# Changes to an antibody Fv against an ASCH domain-containing protein

The target is an ASCH domain-containing protein from a Candidatus Pacearchaeota archaeon.

Target sequence: MSESILRFAKGYKESIERGEKKITIRKGIVKDIFPYSLQRTNLGFLLKIKSVLYTTFGRVPISDYKDDGFKTHIELMQKMGEFYTDVVLEDMCTVIRFEKGG

Starting Fv, numbered sequentially along each chain: VH: QVQLVQSGSELKKPGASVKVSCKASGYTRTGYKINWVRQAPGQGLEWMGWIFVAIGVTTYAQGFTGRFVFSLDTSVSTAYLQISSLKAEDTAVYYCARGGITIDDEGNPVRRLDVWGQGTTVTVSS VL: DIQMTQSPSTLSASVGDRVTITCRASQSIDTFLAWYQQKPGKAPKLLIYKASTLQSGVPSRFSGSGSGTEFTLTISSLQPDDFATYYCQQTYNERGTFGQGTKLEIK

Structure prediction before any mutation:
Amino acid sequence: MSESILRFAKGYKESIERGEKKITIRKGIVKDIFPYSLQRTNLGFLLKIKSVLYTTFGRVPISDYKDDGFKTHIELMQKMGEFYTDVVLEDMCTVIRFEKGG
Amino acid sequence: QVQLVQSGSELKKPGASVKVSCKASGYTRTGYKINWVRQAPGQGLEWMGWIFVAIGVTTYAQGFTGRFVFSLDTSVSTAYLQISSLKAEDTAVYYCARGGITIDDEGNPVRRLDVWGQGTTVTVSS
Amino acid sequence: DIQMTQSPSTLSASVGDRVTITCRASQSIDTFLAWYQQKPGKAPKLLIYKASTLQSGVPSRFSGSGSGTEFTLTISSLQPDDFATYYCQQTYNERGTFGQGTKLEIK
């Protein structure tokens, strides 16, 4: 189990619990989250990590951002701009697939 | 350290156009949002909207969806506000400001306008 | 858009006074509110974000509180440098609207 906490805005709690949100895309290289591990969150439950992909925002696979509810890379970047002061398509990111653990 | 430097004051006649510039310096990345804020003489601050520099997407406040256009020249790290068909009521100081964001312990984005340009006075008179 | 209403519009006070400025939102904005100070001829300066967190370099005589729809900015002992106009801004979403301002004048 990772010692770090994967943080989500509280509005995501129910959608994660229902299995509707199953991907998160984080700026940078998240090194302490591993496939097939249990991950602590700020939401009061664990996530079972299914996969971790390192790429750039401009190269996030179409299936990944569509599974996260975005129709285009522009929609993805608009959402990323809600969380990061400075984010560009060339930035490295970490695509994390998960399900509710436990 | 990011600084925002705006173009100089403008004196215009009704019906003309103006283009105010906002140049970012001290930072080479272009992934931030530039907000535009209007302040008419003796009045308060009025959020006009923003442009997301990374992808050129704009959002305009209610009341600013007509004659006001935000644009970019990323090659010189400069955002622009263009106002067409100028009216006397467009007389104001126009500020650009960067939207700063941090993530709190609960995962929420914490937003504020942390860097401001010095303002550009646009005077529209007959 | 979320509307922000400040009160009072103008406040007269003396050096050394404690003053309180209020800001009301048209809907709950949790704690996502910023306060700015503006002096004549100058750009606004960020004082407080997330209702109560002081920006780096802001004197400790400034404090903020509130959540939901009601917020306050307090200056515990006015200094000459504090006579200015103060604005709140909701930061709950990316359409960050301002209050109309409160002018703090020397009595």

Every structure and binding outcome here comes from computation, not experiment.

## Round 1: heavy D104I

Heavy Asp104, in CDR-H3, only grazes target Arg7. The change to isoleucine is predicted to impair binding severely, and the starting design remains the template.

The variant has no reliable pose, so its contacts cannot explain the loss. Aspartate often stabilizes turns, and a branched hydrophobic residue may upset the shape of this loop.

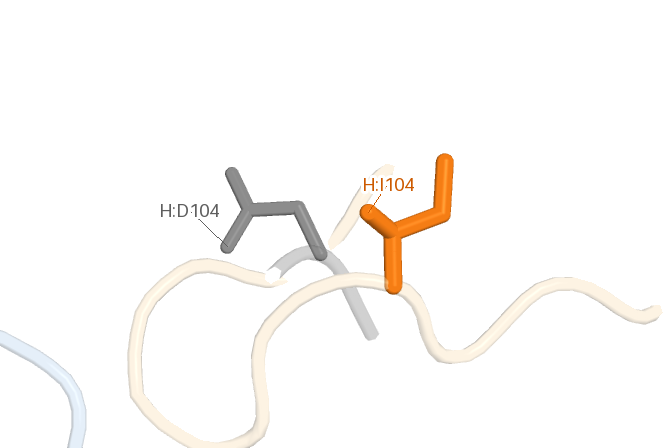
Heavy D104I laid onto the template's pose, with the old side chain gray and the new one orange; target residues, blue in these close-ups, are too distant to appear. Dashes in these pictures mark polar contacts in a single prediction; a bond that most other predictions lack is treated as absent in the text.

## Round 2: heavy Y27K

Heavy Tyr27, in CDR-H1, packs against target Asp86 and hydrogen-bonds to it. With lysine here, the predicted call is greatly reduced binding, and the template stands.

Again the model cannot place the antibody with confidence. Lysine could in principle pair with aspartate, but it probably cannot replace the ring's packing or its support for CDR-H1.

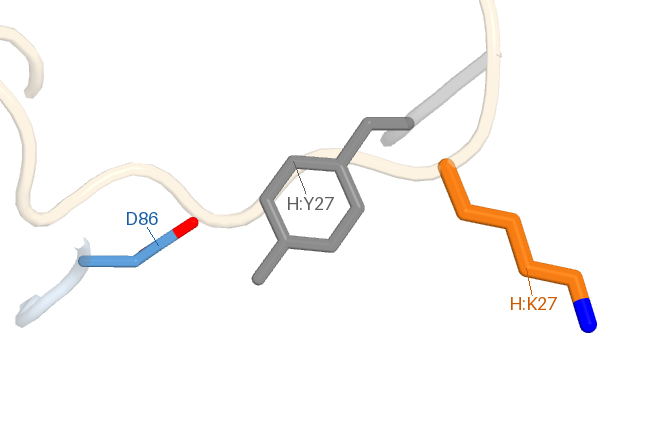
Heavy Y27K laid onto the template's pose, with target Asp86.

## Round 3: light Y92D

Light Tyr92, in CDR-L3, has no lasting contact with the target. What aspartate does, in the model, is boost binding, and this variant becomes the template.

Light Asp92 forms a salt bridge with target Lys10, while heavy Asn108 gains a hydrogen bond to that lysine's backbone. The gain likely comes from giving a positively charged target loop a complementary partner.

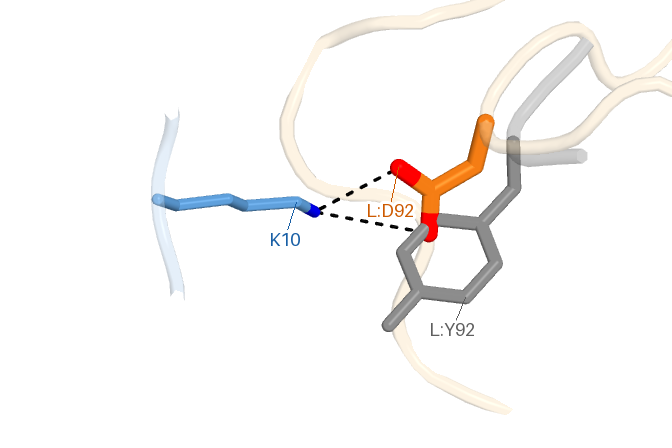
Light Y92D with target Lys10.

## Round 4: heavy G99L

Heavy Gly99, near the start of CDR-H3, just brushes target Thr85. Leucine seems to help predicted binding and is carried forward.

The leucine has no closer hold on the target than glycine did, but neighboring heavy Arg98 picks up packing against target Thr85. The benefit may be indirect, with the larger side chain bracing the base of the loop.

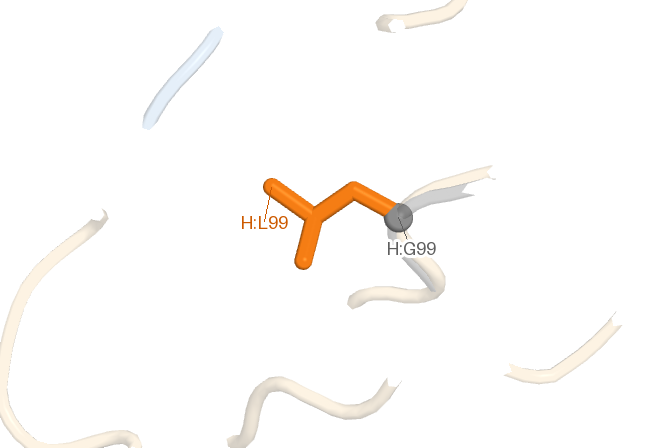
Heavy G99L, with no target residue near enough to draw.

## Round 5: heavy G31R

Heavy Gly31, in CDR-H1, uses its backbone to hydrogen-bond with target Asp86 and with the backbone of target Val87. The arginine variant's computed binding is far worse than the template's, so it is dropped.

Arginine packs against target Val88, but the glycine's hydrogen bonds disappear. Heavy Ala54 loses its own contact with that valine, and heavy Tyr32 settles against target Thr85. A side chain here probably prevents the close approach that backbone pairing needs.

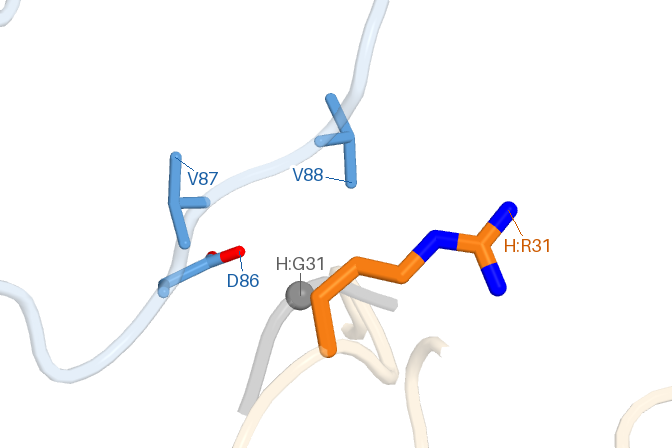
Heavy G31R with target Asp86, Val87 and Val88.

## Round 6: heavy Y32R

Heavy Tyr32, also in CDR-H1, lightly touches target Thr85 and Asp86. Changing it to arginine brings a large predicted impairment, and the template is kept.

Arginine forms a salt bridge with target Asp86, and heavy Arg29 gains a hydrogen bond to that residue's backbone. Elsewhere, however, target Lys10 loses its links to heavy Asn108 and light Asp92. The local gain may shift the antibody at the expense of another part of the interface.

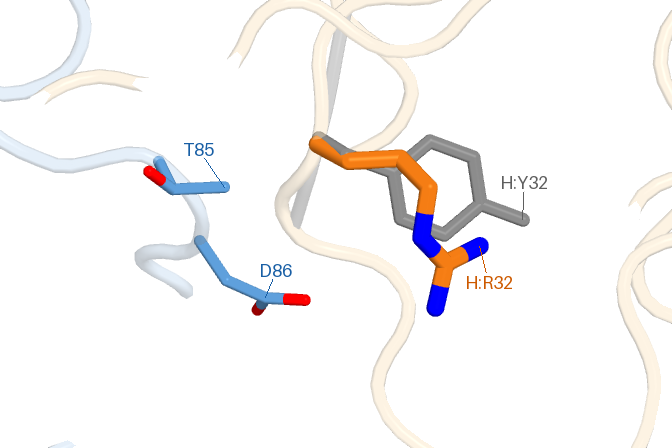
Heavy Y32R with target Thr85 and Asp86.

## Round 7: heavy L99A

Heavy Leu99, adopted in round 4, makes only glancing contact with target Thr85. The predicted call for alanine is sharply reduced binding, so leucine stays.

Alanine grazes the same threonine, and the contacts do not explain the difference. Since leucine outperforms both glycine and alanine, its bulk plausibly matters within the antibody.

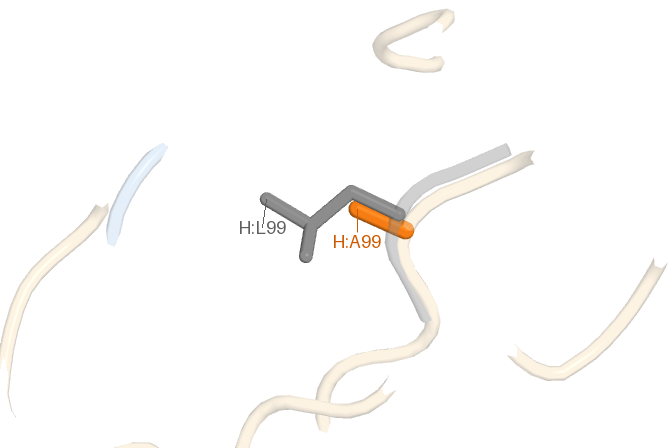
Heavy L99A, with no target residue within drawing range.

## Round 8: heavy I55Y

Heavy Ile55, in CDR-H2, rests on Ile74 and Met77 of a target helix. Tyrosine boosts modelled binding, and the template now includes it.

The ring packs on target Met77, and the tyrosine hydrogen-bonds to the backbone of target Val87. Heavy Phe52 trades target Val87 for Met77 and Gln78, while heavy Ala54 leaves target Val88. Tyrosine probably suits this spot because it offers a nonpolar face to the helix and a hydroxyl to the adjoining loop.

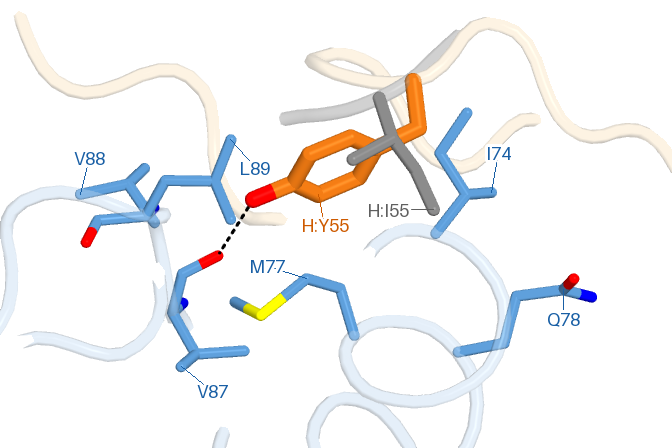
Heavy I55Y with target Ile74, Met77, Gln78, Val87, Val88 and Leu89.

## Round 9: heavy I103L

Heavy Ile103, in CDR-H3, packs against target Phe83. Leucine seems not to matter for predicted binding, and the template keeps isoleucine.

Leucine covers the same ring. This contact apparently accepts either branching pattern in a hydrophobic side chain of this size.

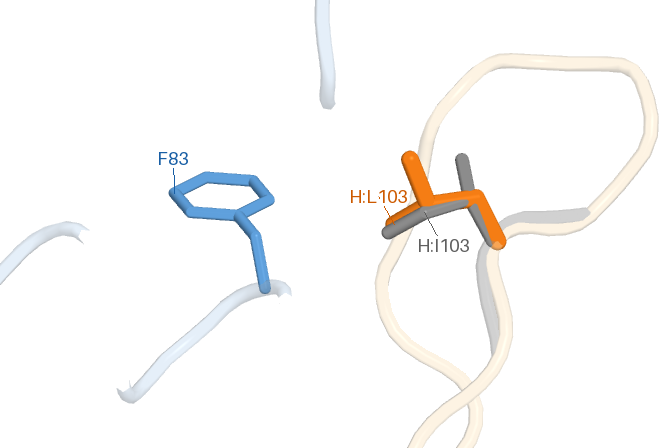
Heavy I103L with target Phe83.

## Round 10: heavy Y55W

Heavy Tyr55 lies against target Met77 and hydrogen-bonds to the target Val87 backbone. The tryptophan variant's computed binding is worse, and tyrosine is retained.

Tryptophan preserves the methionine contact but loses the hydrogen bond. That suggests the placement of tyrosine's hydroxyl contributes something a larger ring cannot supply.

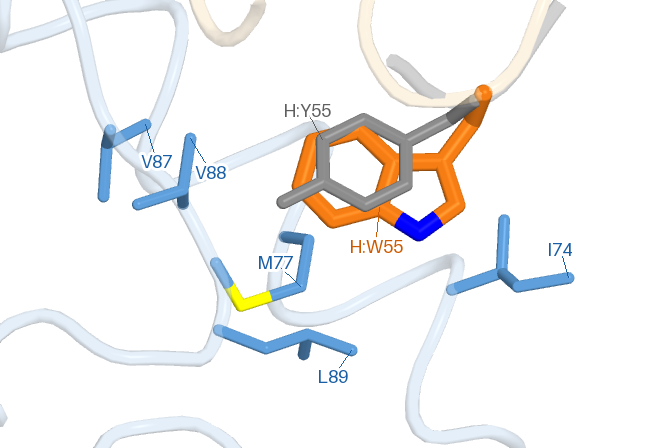
Heavy Y55W with target Ile74, Met77, Val87, Val88 and Leu89.

## Round 11: heavy I101Y

Heavy Ile101, in CDR-H3, nestles against target Glu82, Phe83, Tyr84 and Thr85, and its backbone hydrogen-bonds to the threonine. Tyrosine is expected to impair binding greatly and is not adopted.

The hydrogen bond survives, but the ring lies against target Gly81, Glu82 and Thr85, leaving Phe83 and Tyr84. Heavy Lys33 and Phe52 lose their packing on target Gly81, and heavy Val57 leaves target Gln78. Heavy Arg111 gains a salt bridge to target Glu82 and heavy Tyr55 reaches target Ile74, without making up the loss. The ring is probably too large here and displaces its neighbors from the helix.

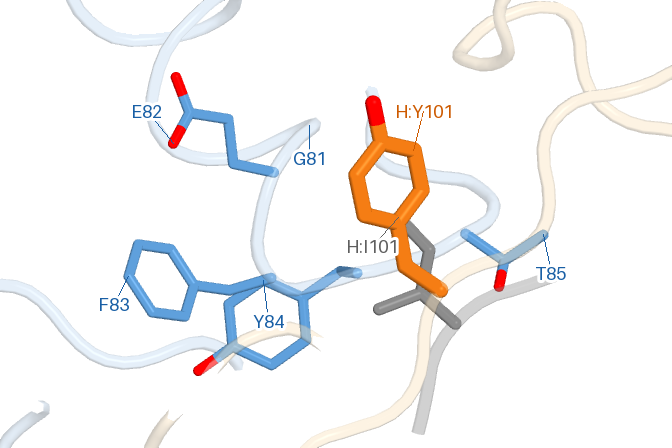
Heavy I101Y with target Gly81, Glu82, Phe83, Tyr84 and Thr85.

## Round 12: light E94D

Light Glu94, in CDR-L3, touches target Glu82, putting like charges close together. The predicted call for aspartate is essentially unchanged binding, so the template stands.

The shorter side chain has no steady contact with the target. Reduced repulsion may offset the lost packing, or neither may matter much.

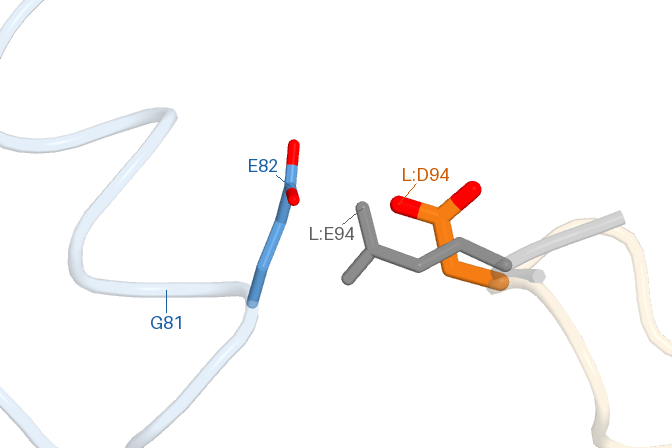
Light E94D with target Gly81 and Glu82.

## Round 13: heavy G31T

Heavy Gly31 still makes its backbone hydrogen bonds to target Asp86 and Val87. Threonine cuts modelled binding steeply, and glycine stays.

Threonine packs on target Val87 and Val88 and hydrogen-bonds to the Val87 backbone, but the original pairing is gone. Heavy Tyr55 gains target Ile74, while heavy Tyr27, Lys33 and Phe52 lose packing on target Asp86, Gly81 and Met77, respectively. Together with round 5, this suggests that even a modest side chain disturbs the fit.

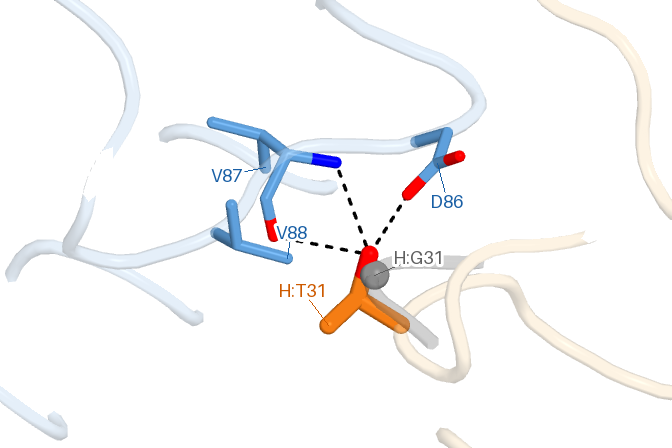
Heavy G31T with target Asp86, Val87 and Val88.

## Round 14: heavy Y55R

Heavy Tyr55 spans target Met77 and the backbone of target Val87. Arginine seems to hurt predicted binding badly and is set aside.

It only skims target Ile74 and Leu89, and heavy Phe52 comes off target Gly81. A flexible, charged side chain likely suits this hydrophobic patch poorly. Of the residues tried here, only tyrosine combines packing with the hydrogen bond.

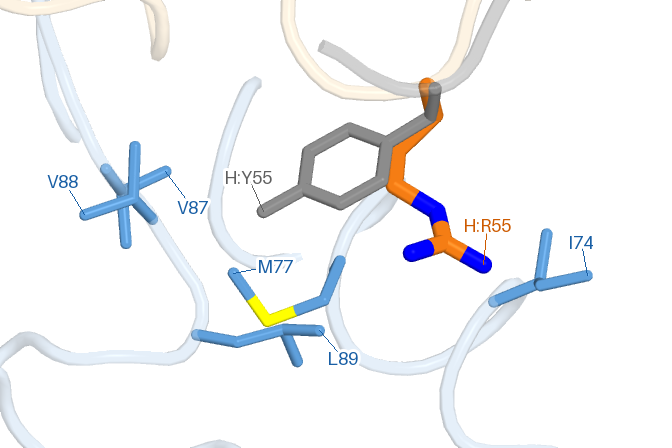
Heavy Y55R with target Ile74, Met77, Val87, Val88 and Leu89.

## Round 15: heavy G107L

Heavy Gly107, in CDR-H3, passes lightly over target Arg7, Phe8, Ala9 and Phe83. The leucine variant's computed binding is worse than the template's, which remains in place.

Leucine packs against target Arg7 and Phe8. However, the backbone of heavy Glu106 loses its hydrogen bond to target Asn42, and target Lys10 loses its hydrogen bond with heavy Asn108 and a salt bridge with light Asp30. The added bulk probably pushes the loop out of position for these polar contacts.

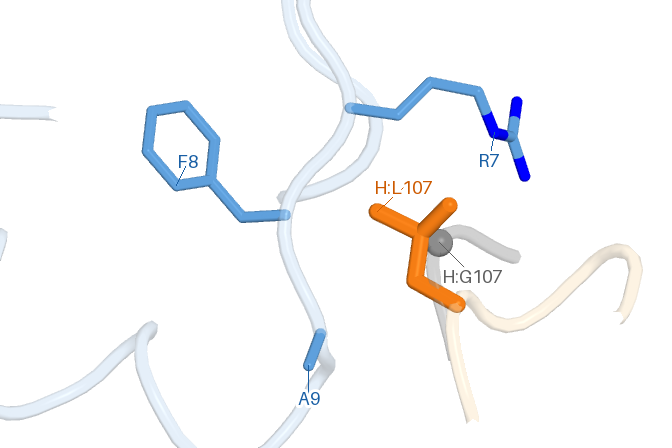
Heavy G107L with target Arg7, Phe8 and Ala9.

## Round 16: heavy T30P

Heavy Thr30, in CDR-H1, is in marginal contact with target Asp86 and Val88. The change to proline has no net effect on predicted binding and is not carried forward.

Proline packs on target Val88, while heavy Tyr27 loses its hydrogen bond to target Asp86. The effects may cancel, and the result hints that round 2 cost more than that hydrogen bond alone.

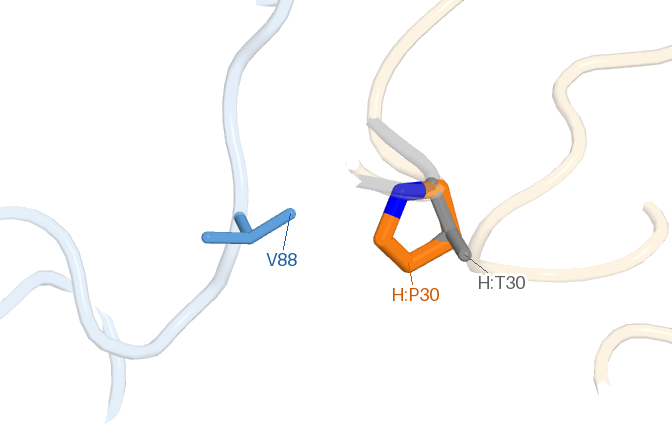
Heavy T30P with target Val88.

## Round 17: heavy N108E

Heavy Asn108, in CDR-H3, packs on target Ala9 and hydrogen-bonds to the target Lys10 backbone. For glutamate, the predicted call is about the same binding, and asparagine stays.

Glutamate preserves these contacts, and heavy Gly107 adds backbone pairing with target Ala9. Target Lys10 exchanges its salt bridge with light Asp92 for one with heavy Glu106. Swapping acidic partners plausibly leaves the overall balance unchanged.

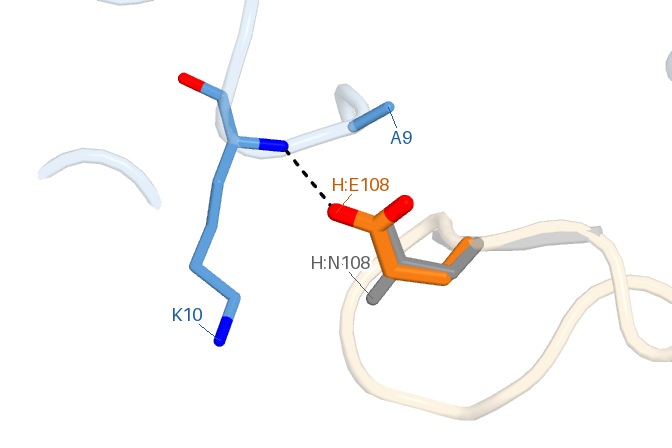
Heavy N108E with target Ala9 and Lys10.

## Round 18: heavy P109L

Heavy Pro109, in CDR-H3, sits against target Phe83. Leucine reduces modelled binding by a wide margin, so proline is kept.

Leucine still reaches the phenylalanine, but heavy Ile101 loses packing on target Thr85, and heavy Asn108 and light Asp30 let go of target Lys10. Proline's restricted backbone probably holds CDR-H3 in a shape that serves these separate sites together.

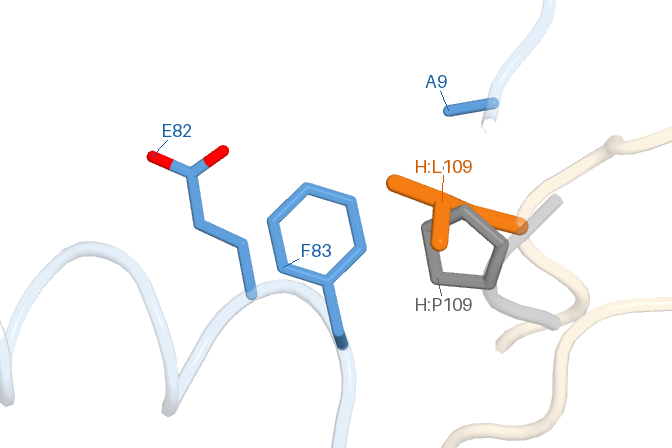
Heavy P109L with target Ala9, Glu82 and Phe83.

## The final design

The best design is the template from round 8, carrying heavy I55Y/G99L and light Y92D. Its predicted binding is far better than the starting design's, and its interface is modelled with confidence.

Final sequence: VH: QVQLVQSGSELKKPGASVKVSCKASGYTRTGYKINWVRQAPGQGLEWMGWIFVAYGVTTYAQGFTGRFVFSLDTSVSTAYLQISSLKAEDTAVYYCARLGITIDDEGNPVRRLDVWGQGTTVTVSS VL: DIQMTQSPSTLSASVGDRVTITCRASQSIDTFLAWYQQKPGKAPKLLIYKASTLQSGVPSRFSGSGSGTEFTLTISSLQPDDFATYYCQQTDNERGTFGQGTKLEIK

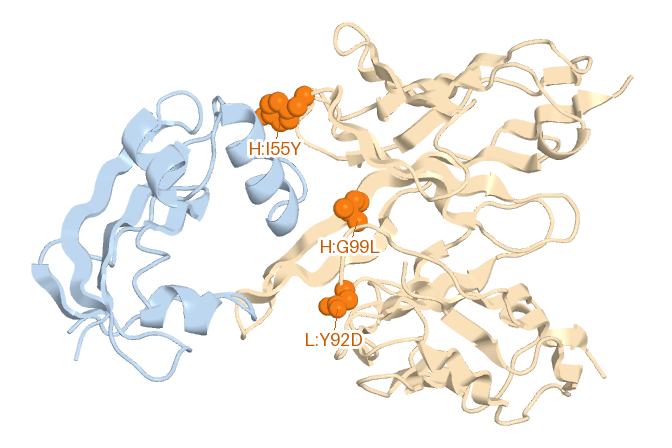
The whole final complex, with the target pale blue, the antibody pale orange and the side chains that differ from the start as orange spheres.

## What this target wants

Along the target loop from Thr85 to Val87, the predictions favor a close backbone approach through glycine at heavy 31. Aromatic residues at heavy 27 and 32 fare much better than the positive charges tried there. Heavy Arg29 already supplies salt bridges to target Asp86 and Asp91.

On the target helix, the favored residue at heavy 55 is tyrosine, which covers Met77 and reaches the Val87 backbone, supported by heavy Phe52, Val57 and Lys33. Around target Phe83, the models prefer compact hydrophobic residues: isoleucine at heavy 101, isoleucine or leucine at heavy 103, and proline at heavy 109. Target Lys10 is best served by acidic partners, here light Asp30 and Asp92, with asparagine or glutamate at heavy 108 bonding to its backbone.

The predictions also favor keeping heavy Leu99, Asp104 and Gly107, which hardly touch the target but probably shape CDR-H3. They argue against added bulk at heavy 31, 101 and 107, against tryptophan or arginine at heavy 55, and against accepting a new local contact that costs established ones elsewhere.